An isoleucine sits on a helix of this bacterial DUF7661 domain-containing protein, a hydrophobic knob with an aspartate beside it and two glutamates just beyond.

The target: MQKNLKFNAFGRIMLVERVQERWIVFWAGNEGKKRLAEDIILPSDLHEDEIAKFLTDILHEEATPERDEVVRI

The starting nanobody: QVQLQESGGGLVQPGGSLRLSCAASGSIASISLVGWYRQAPGKQREPVAISRSGRPPIYAEPVKGRFTISRDNAQNKVYLQMNSLKPEDTAVYYCWLWDRSRSRGSWGQGTQVTVSS

Predicted structure:
Amino acid sequence: MQKNLKFNAFGRIMLVERVQERWIVFWAGNEGKKRLAEDIILPSDLHEDEIAKFLTDILHEEATPERDEVVRI
Amino acid sequence: QVQLQESGGGLVQPGGSLRLSCAASGSIASISLVGWYRQAPGKQREPVAISRSGRPPIYAEPVKGRFTISRDNAQNKVYLQMNSLKPEDTAVYYCWLWDRSRSRGSWGQGTQVTVSS
Repeated sequence: MQKNLKFNAFGRIMLVERVQERWIVFWAGNEGKKRLAEDIILPSDLHEDEIAKFLTDILHEEATPERDEVVRI
Repeated sequence: QVQLQESGGGLVQPGGSLRLSCAASGSIASISLVGWYRQAPGKQREPVAISRSGRPPIYAEPVKGRFTISRDNAQNKVYLQMNSLKPEDTAVYYCWLWDRSRSRGSWGQGTQVTVSS
């Protein structure tokens, strides 16, 4: 079964899906559409509870004073 | 847009060492995230080592203690020192950086590392 996770990445919405032991990352678009975030590749053995921290680390230059971490929602 | 070119790959015996180099076409001094990914035959591209400004590097578990990432901002180069190589390290190694100005990653073309008797 496919697992779908949702994150607020500094004001942008990311979707992360578990497919065949891989994490596939998307940017959320309008009306339920999504676009592959092809340059963001997560470790395949990353636990789902670690994804927000990894995304925070890899995207940290996008942080603002009001949004300083990627948050699971 | 910054272009990346890897070098230093090759054939090496188990237990050996290689040093990969990545040359950037522009300044990397203001770029916080630079790193190395690899793709073994039949597998997905995976992170190996990621250098982070002001924070410790991230290493994949299979390479901790054996691989070291470093960067030379003055020369616009990123390095991966690979020691105690194992056949399982056989892969194409890609240099990568996060280009904040474009909200995009940049990738090199890859360099083959083959660890075999």

Every structure here is modelled, and every effect on binding is computed from those models rather than measured. Numbering is sequential along each chain, not by an antibody scheme.

That isoleucine, target I58, meets binder L33 and W96. Binder R52 and R55 pair with target D57, while framework residues Y37, R45 and W107 gather around target I41. The starting nanobody is our first template, meaning the best design so far, on which each round builds.

## Round 1: S103F

S103F, in CDR3, leaves predicted affinity about level. Serine only grazes target R12 and E62, whereas phenylalanine lies against both and target W27. Losses elsewhere, including binder R104's salt bridge to target D39, may offset that gain. The template stays.

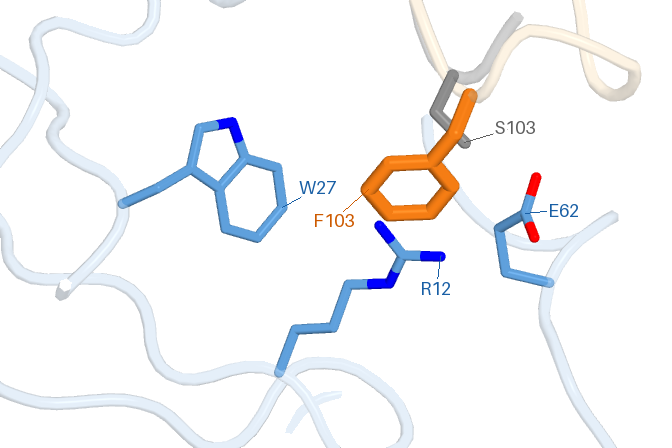
S103F beside target R12, W27 and E62, with the old side chain gray, the new one orange and target residues blue. In every panel, a dashed line is a polar contact in that particular model; a bond that most other predictions lack is treated as absent in the text.

## Round 2: L33I/P56S

L33I/P56S is about as likely to bind as the template, by the model, and is not kept. In CDR1, isoleucine meets target I58 and H60 just as leucine does. Position 56, in CDR2, makes no lasting contact as either residue.

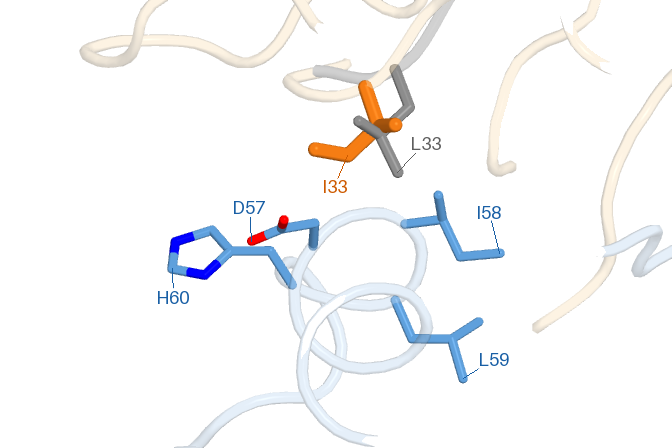
L33I beside target D57, I58, L59 and H60.

## Round 3: S103D/R104G/G105F

With S103D/R104G/G105F, predicted affinity decreases sharply, and the template stands. No reliable pose emerges, so we can only infer why. These CDR3 edits put an acid near target E62, remove the arginine paired with target D39, and add bulk where the binder's backbone hydrogen-bonds to that aspartate.

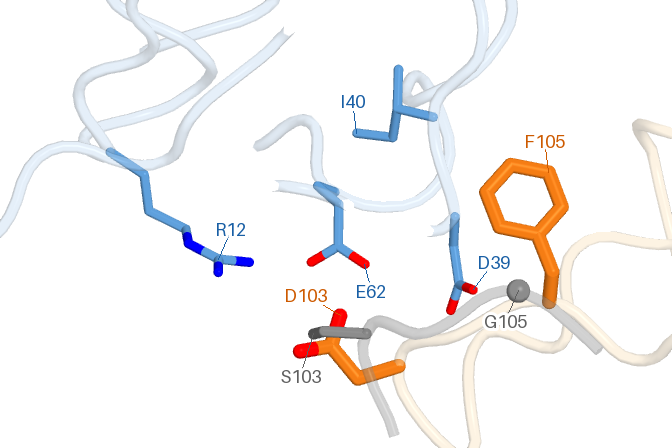
S103D and G105F with target R12, D39, I40 and E62.

## Round 4: L33I/S103F

L33I/S103F is expected to be a stronger binder and becomes the template. Binder I33 keeps target I58 and trades target H60 for L59, while binder F103 again covers target R12, W27 and E62. Neither edit brought a gain in its earlier round, so the two patches of packing may pay off only together.

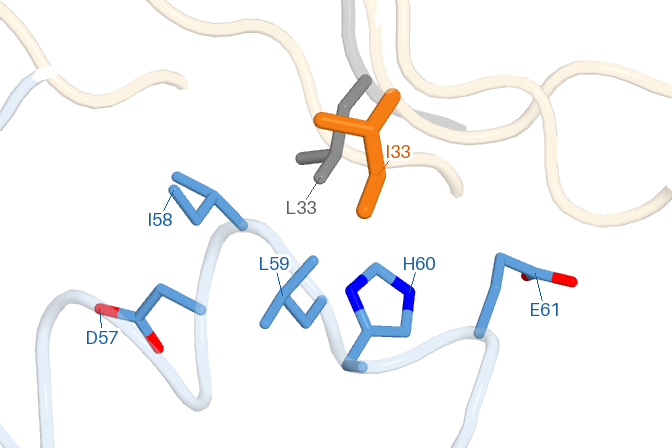
L33I against the target stretch from D57 to E61.

## Round 5: I33D/R100L

I33D/R100L is far less likely to bind, by the model, and is dropped. Its placement is uncertain. Aspartate would bring charge against hydrophobic target I58 and L59, and leucine in CDR3 cannot reproduce the arginine's salt bridge to target E61. Either could be responsible.

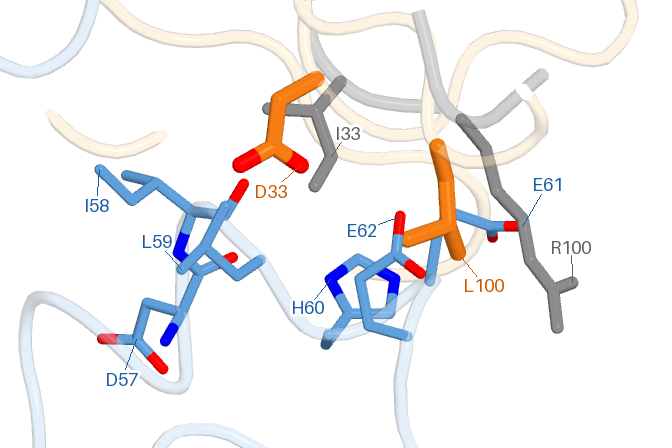
I33D/R100L laid onto the earlier pose, with target D57 through E62.

## Round 6: R52H/W96Y/G105Y

Predicted affinity decreases steeply for R52H/W96Y/G105Y, so the template is unchanged. The model cannot settle on a pose. The edits plausibly disturb binder R52's salt bridge to target D57, along with the hydrogen bonds from binder W96 and G105 to target D39.

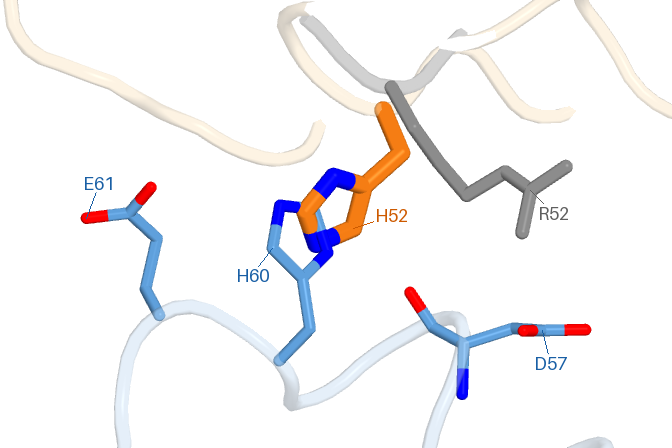
R52H laid onto the earlier pose, near target D57, H60 and E61.

## Round 7: S32H/I58L

S32H/I58L increases predicted affinity, and both edits are carried forward. In CDR1, histidine rests against target E61 but gives up serine's hydrogen bond to it. The binder's own position 58, in CDR2, touches target D57 before and after. These contacts do not explain the gain.

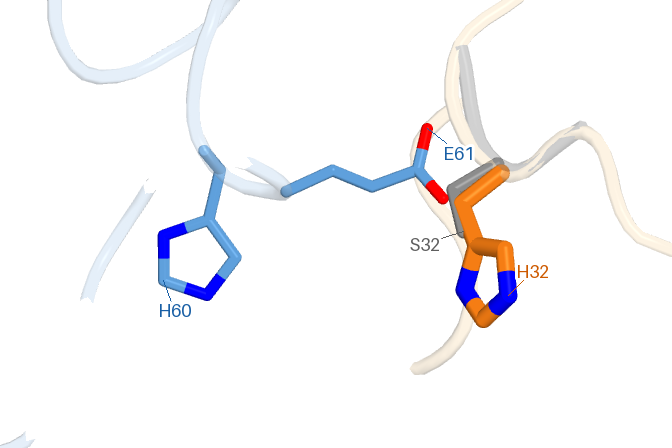
S32H beside target H60 and E61.

## Round 8: H32T/L58I/F103G

H32T/L58I/F103G is expected to be a weaker binder and is set aside. Threonine hydrogen-bonds to target E61, and binder position 58 still meets target D57. Glycine leaves only a backbone hydrogen bond to target R12 where the ring lay, making lost packing a likely, though not isolated, cause.

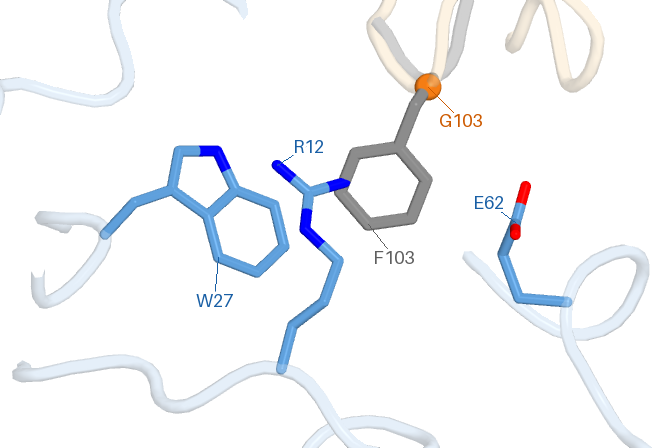
F103G with target R12, W27 and E62.

## Round 9: S30E

S30E makes little difference to predicted affinity and is not retained. Serine and glutamate alike merely brush target E61, so this CDR1 position is probably too peripheral for the added charge to matter.

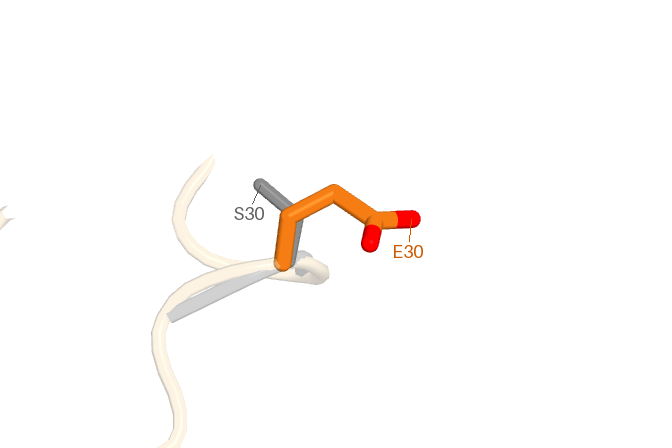
S30E, with no target residue close enough to draw.

## Round 10: W98Y

W98Y makes the nanobody much less likely to bind, by the model, so the template keeps tryptophan. That CDR3 residue lies against target I40 and L59 and hydrogen-bonds to target E62. The variant has no dependable pose; presumably the smaller ring cannot fill the same space while reaching the polar partner.

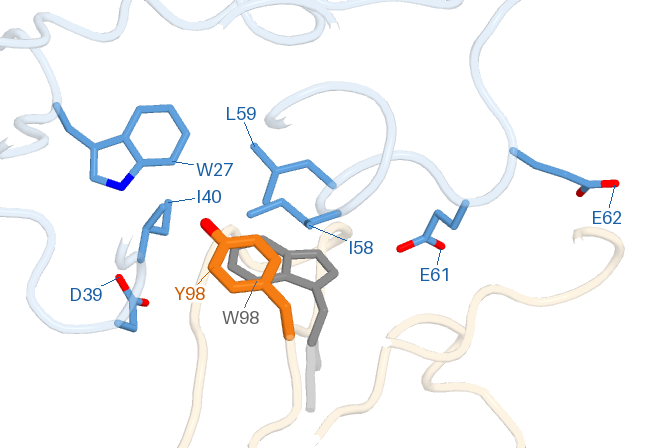
W98Y amid target residues including I40, L59 and E62.

## Round 11: I33R/G105D

I33R/G105D brings a large decrease in predicted affinity and is discarded. Without a trustworthy pose, two explanations remain open: arginine forces a long, charged side chain against target I58, or the new aspartate repels target D39.

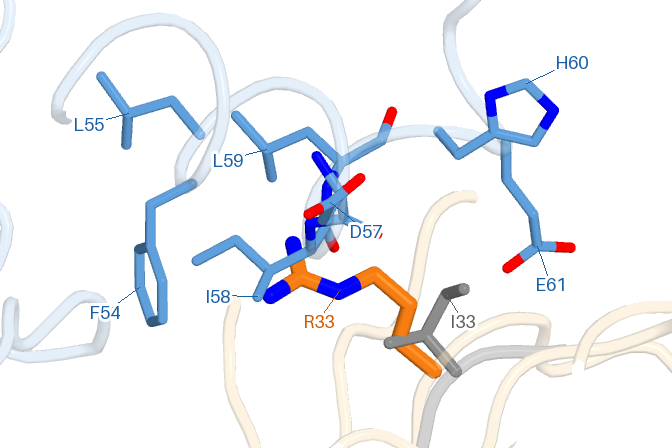
I33R laid onto the earlier pose, near target F54, D57, I58 and L59.

## Round 12: H32S/F103S

H32S/F103S is expected to be a much weaker binder, and the template holds. Binder S32 regains its hydrogen bond to target E61, but binder S103 loses target W27 and scarcely reaches target R12 and E62. As in round 8, the missing ring is suspect, though the histidine goes too.

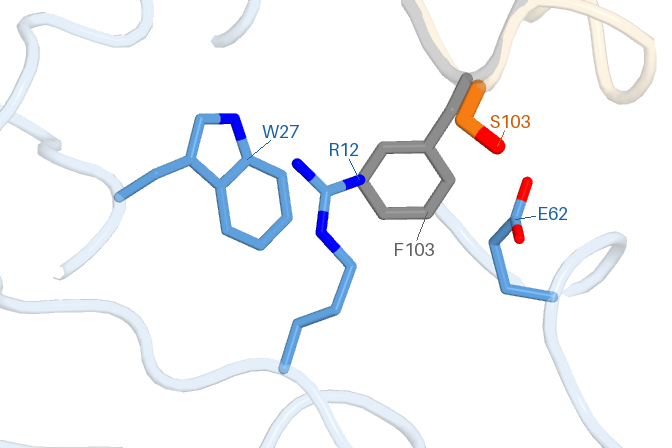
F103S beside target R12, W27 and E62.

## Round 13: I33L/L58I/F103S

For I33L/L58I/F103S, predicted affinity decreases greatly, and none of the edits is kept. They remove the ring from target W27 and reshape side chains touching target I58 and D57, leaving no convincing pose. What remains is the starting sequence plus S32H, so the histidine seems insufficient alone.

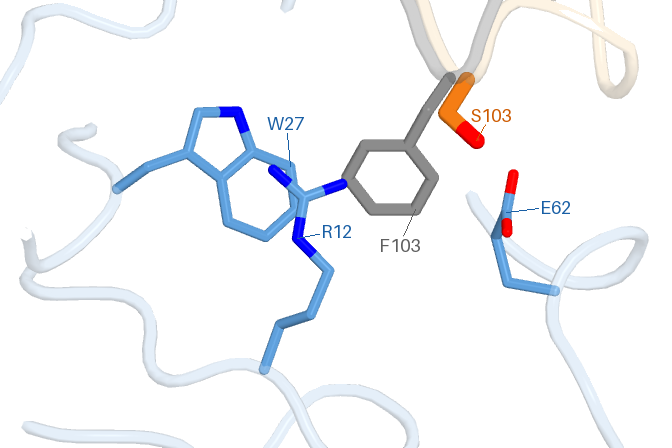
F103S with target R12, W27 and E62 around it.

## Round 14: I31K

I31K is more likely to bind, by the model, and joins the template. The CDR1 isoleucine has no steady contact, and lysine only skims target E61. Elsewhere, binder R55 and R100 gain salt bridges to target D57 and E62, respectively. Positive charge may suit this acidic helix even without close contact.

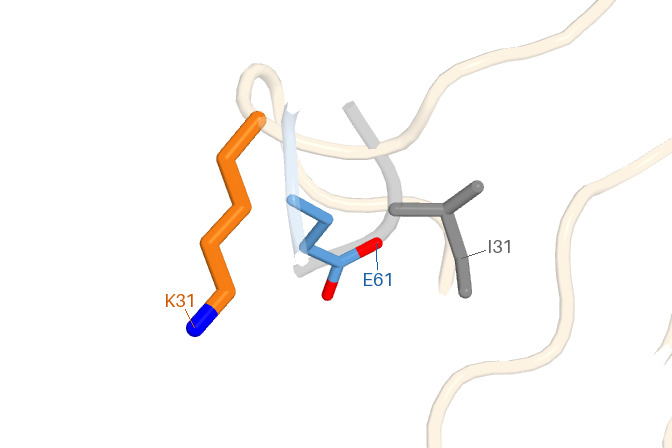
I31K near target E61, with the old binder laid onto the new pose.

## Round 15: I33N/F103I

Predicted affinity decreases markedly with I33N/F103I, leaving the template in place. The pose shifts, and asparagine swaps hydrophobic packing for hydrogen bonds to the backbone of target D57, I58 and H60. Binder I103 holds target R12 and W27 but loses target E62. The new hydrogen bonds apparently cannot repay the losses.

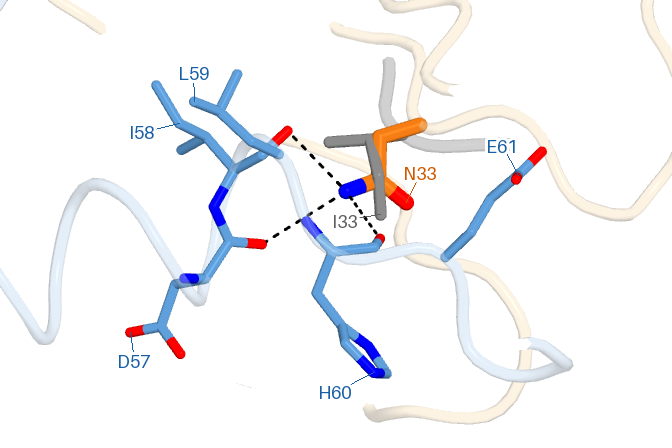
I33N alongside target D57 through E61.

## Round 16: H32R/R52D

H32R/R52D is far less likely to bind, by the model, and is not adopted. The nanobody docks differently, with both new residues beside target D45. Reversing the charge at binder position 52 would turn attraction to target D57 into repulsion, which may drive the move.

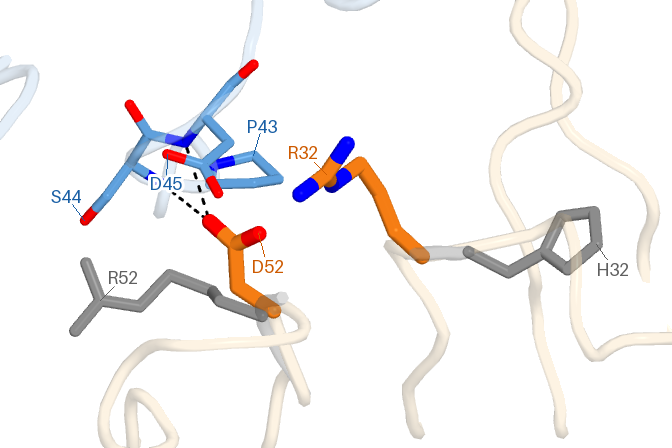
H32R/R52D near target P43, S44 and D45, with the old binder laid onto the new pose.

## Round 17: I33V/I50L/R100T

I33V/I50L/R100T is expected to be a stronger binder and becomes the template. Valine contacts target D57 as well as I58. In CDR2, leucine settles against target F54, whereas isoleucine only grazed target I58. Threonine replaces the salt bridge to target E62 with a hydrogen bond, and binder H32 picks up target D57 and H60. A closer fit along the helix is plausible, but no single edit can take the credit.

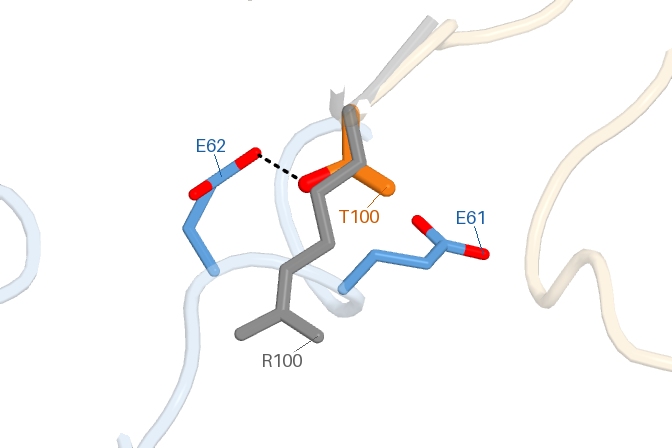
R100T beside target E61 and E62.

## What the target wants

The best design comes from round 17. It carries I31K/S32H/L33V/I50L/I58L/R100T/S103F, and its predicted affinity is far above that of the start, with a confidently modelled interface.

Its sequence: QVQLQESGGGLVQPGGSLRLSCAASGSIASKHVVGWYRQAPGKQREPVALSRSGRPPLYAEPVKGRFTISRDNAQNKVYLQMNSLKPEDTAVYYCWLWDTSRFRGSWGQGTQVTVSS

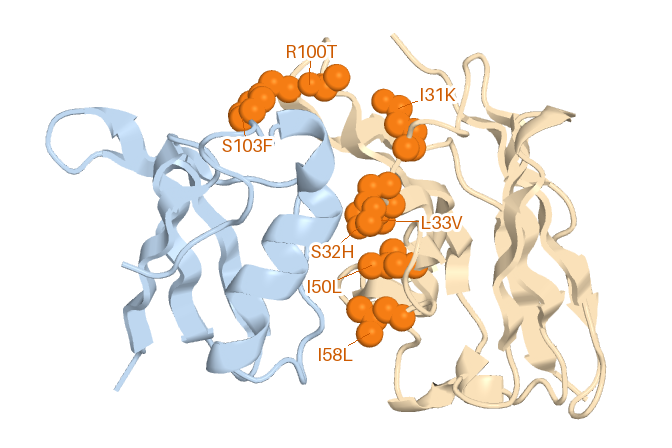
The final complex, target pale blue and binder pale orange, with side chains that differ from the start as orange spheres.

The predictions favor hydrophobic packing edged with partners for the target's acids. On the binder, that means a compact, branched aliphatic residue at 33 against target I58, leucines at 50 and 58 against target F54, and phenylalanine at 103 across target R12, W27 and E62, while the framework covers target I41. Single edits give the most direct support to tryptophan at 98 and lysine at 31.

Grouped edits suggest keeping binder R52 opposite target D57, and binder W96 and G105 at target D39. Position 100 need not be charged, since threonine can hydrogen-bond to target E62. The predictions disfavor tyrosine at 98 and, with less certainty about individual causes, polar or charged residues at 33, an acid at 52, small residues at 103, and bulk or negative charge at 105.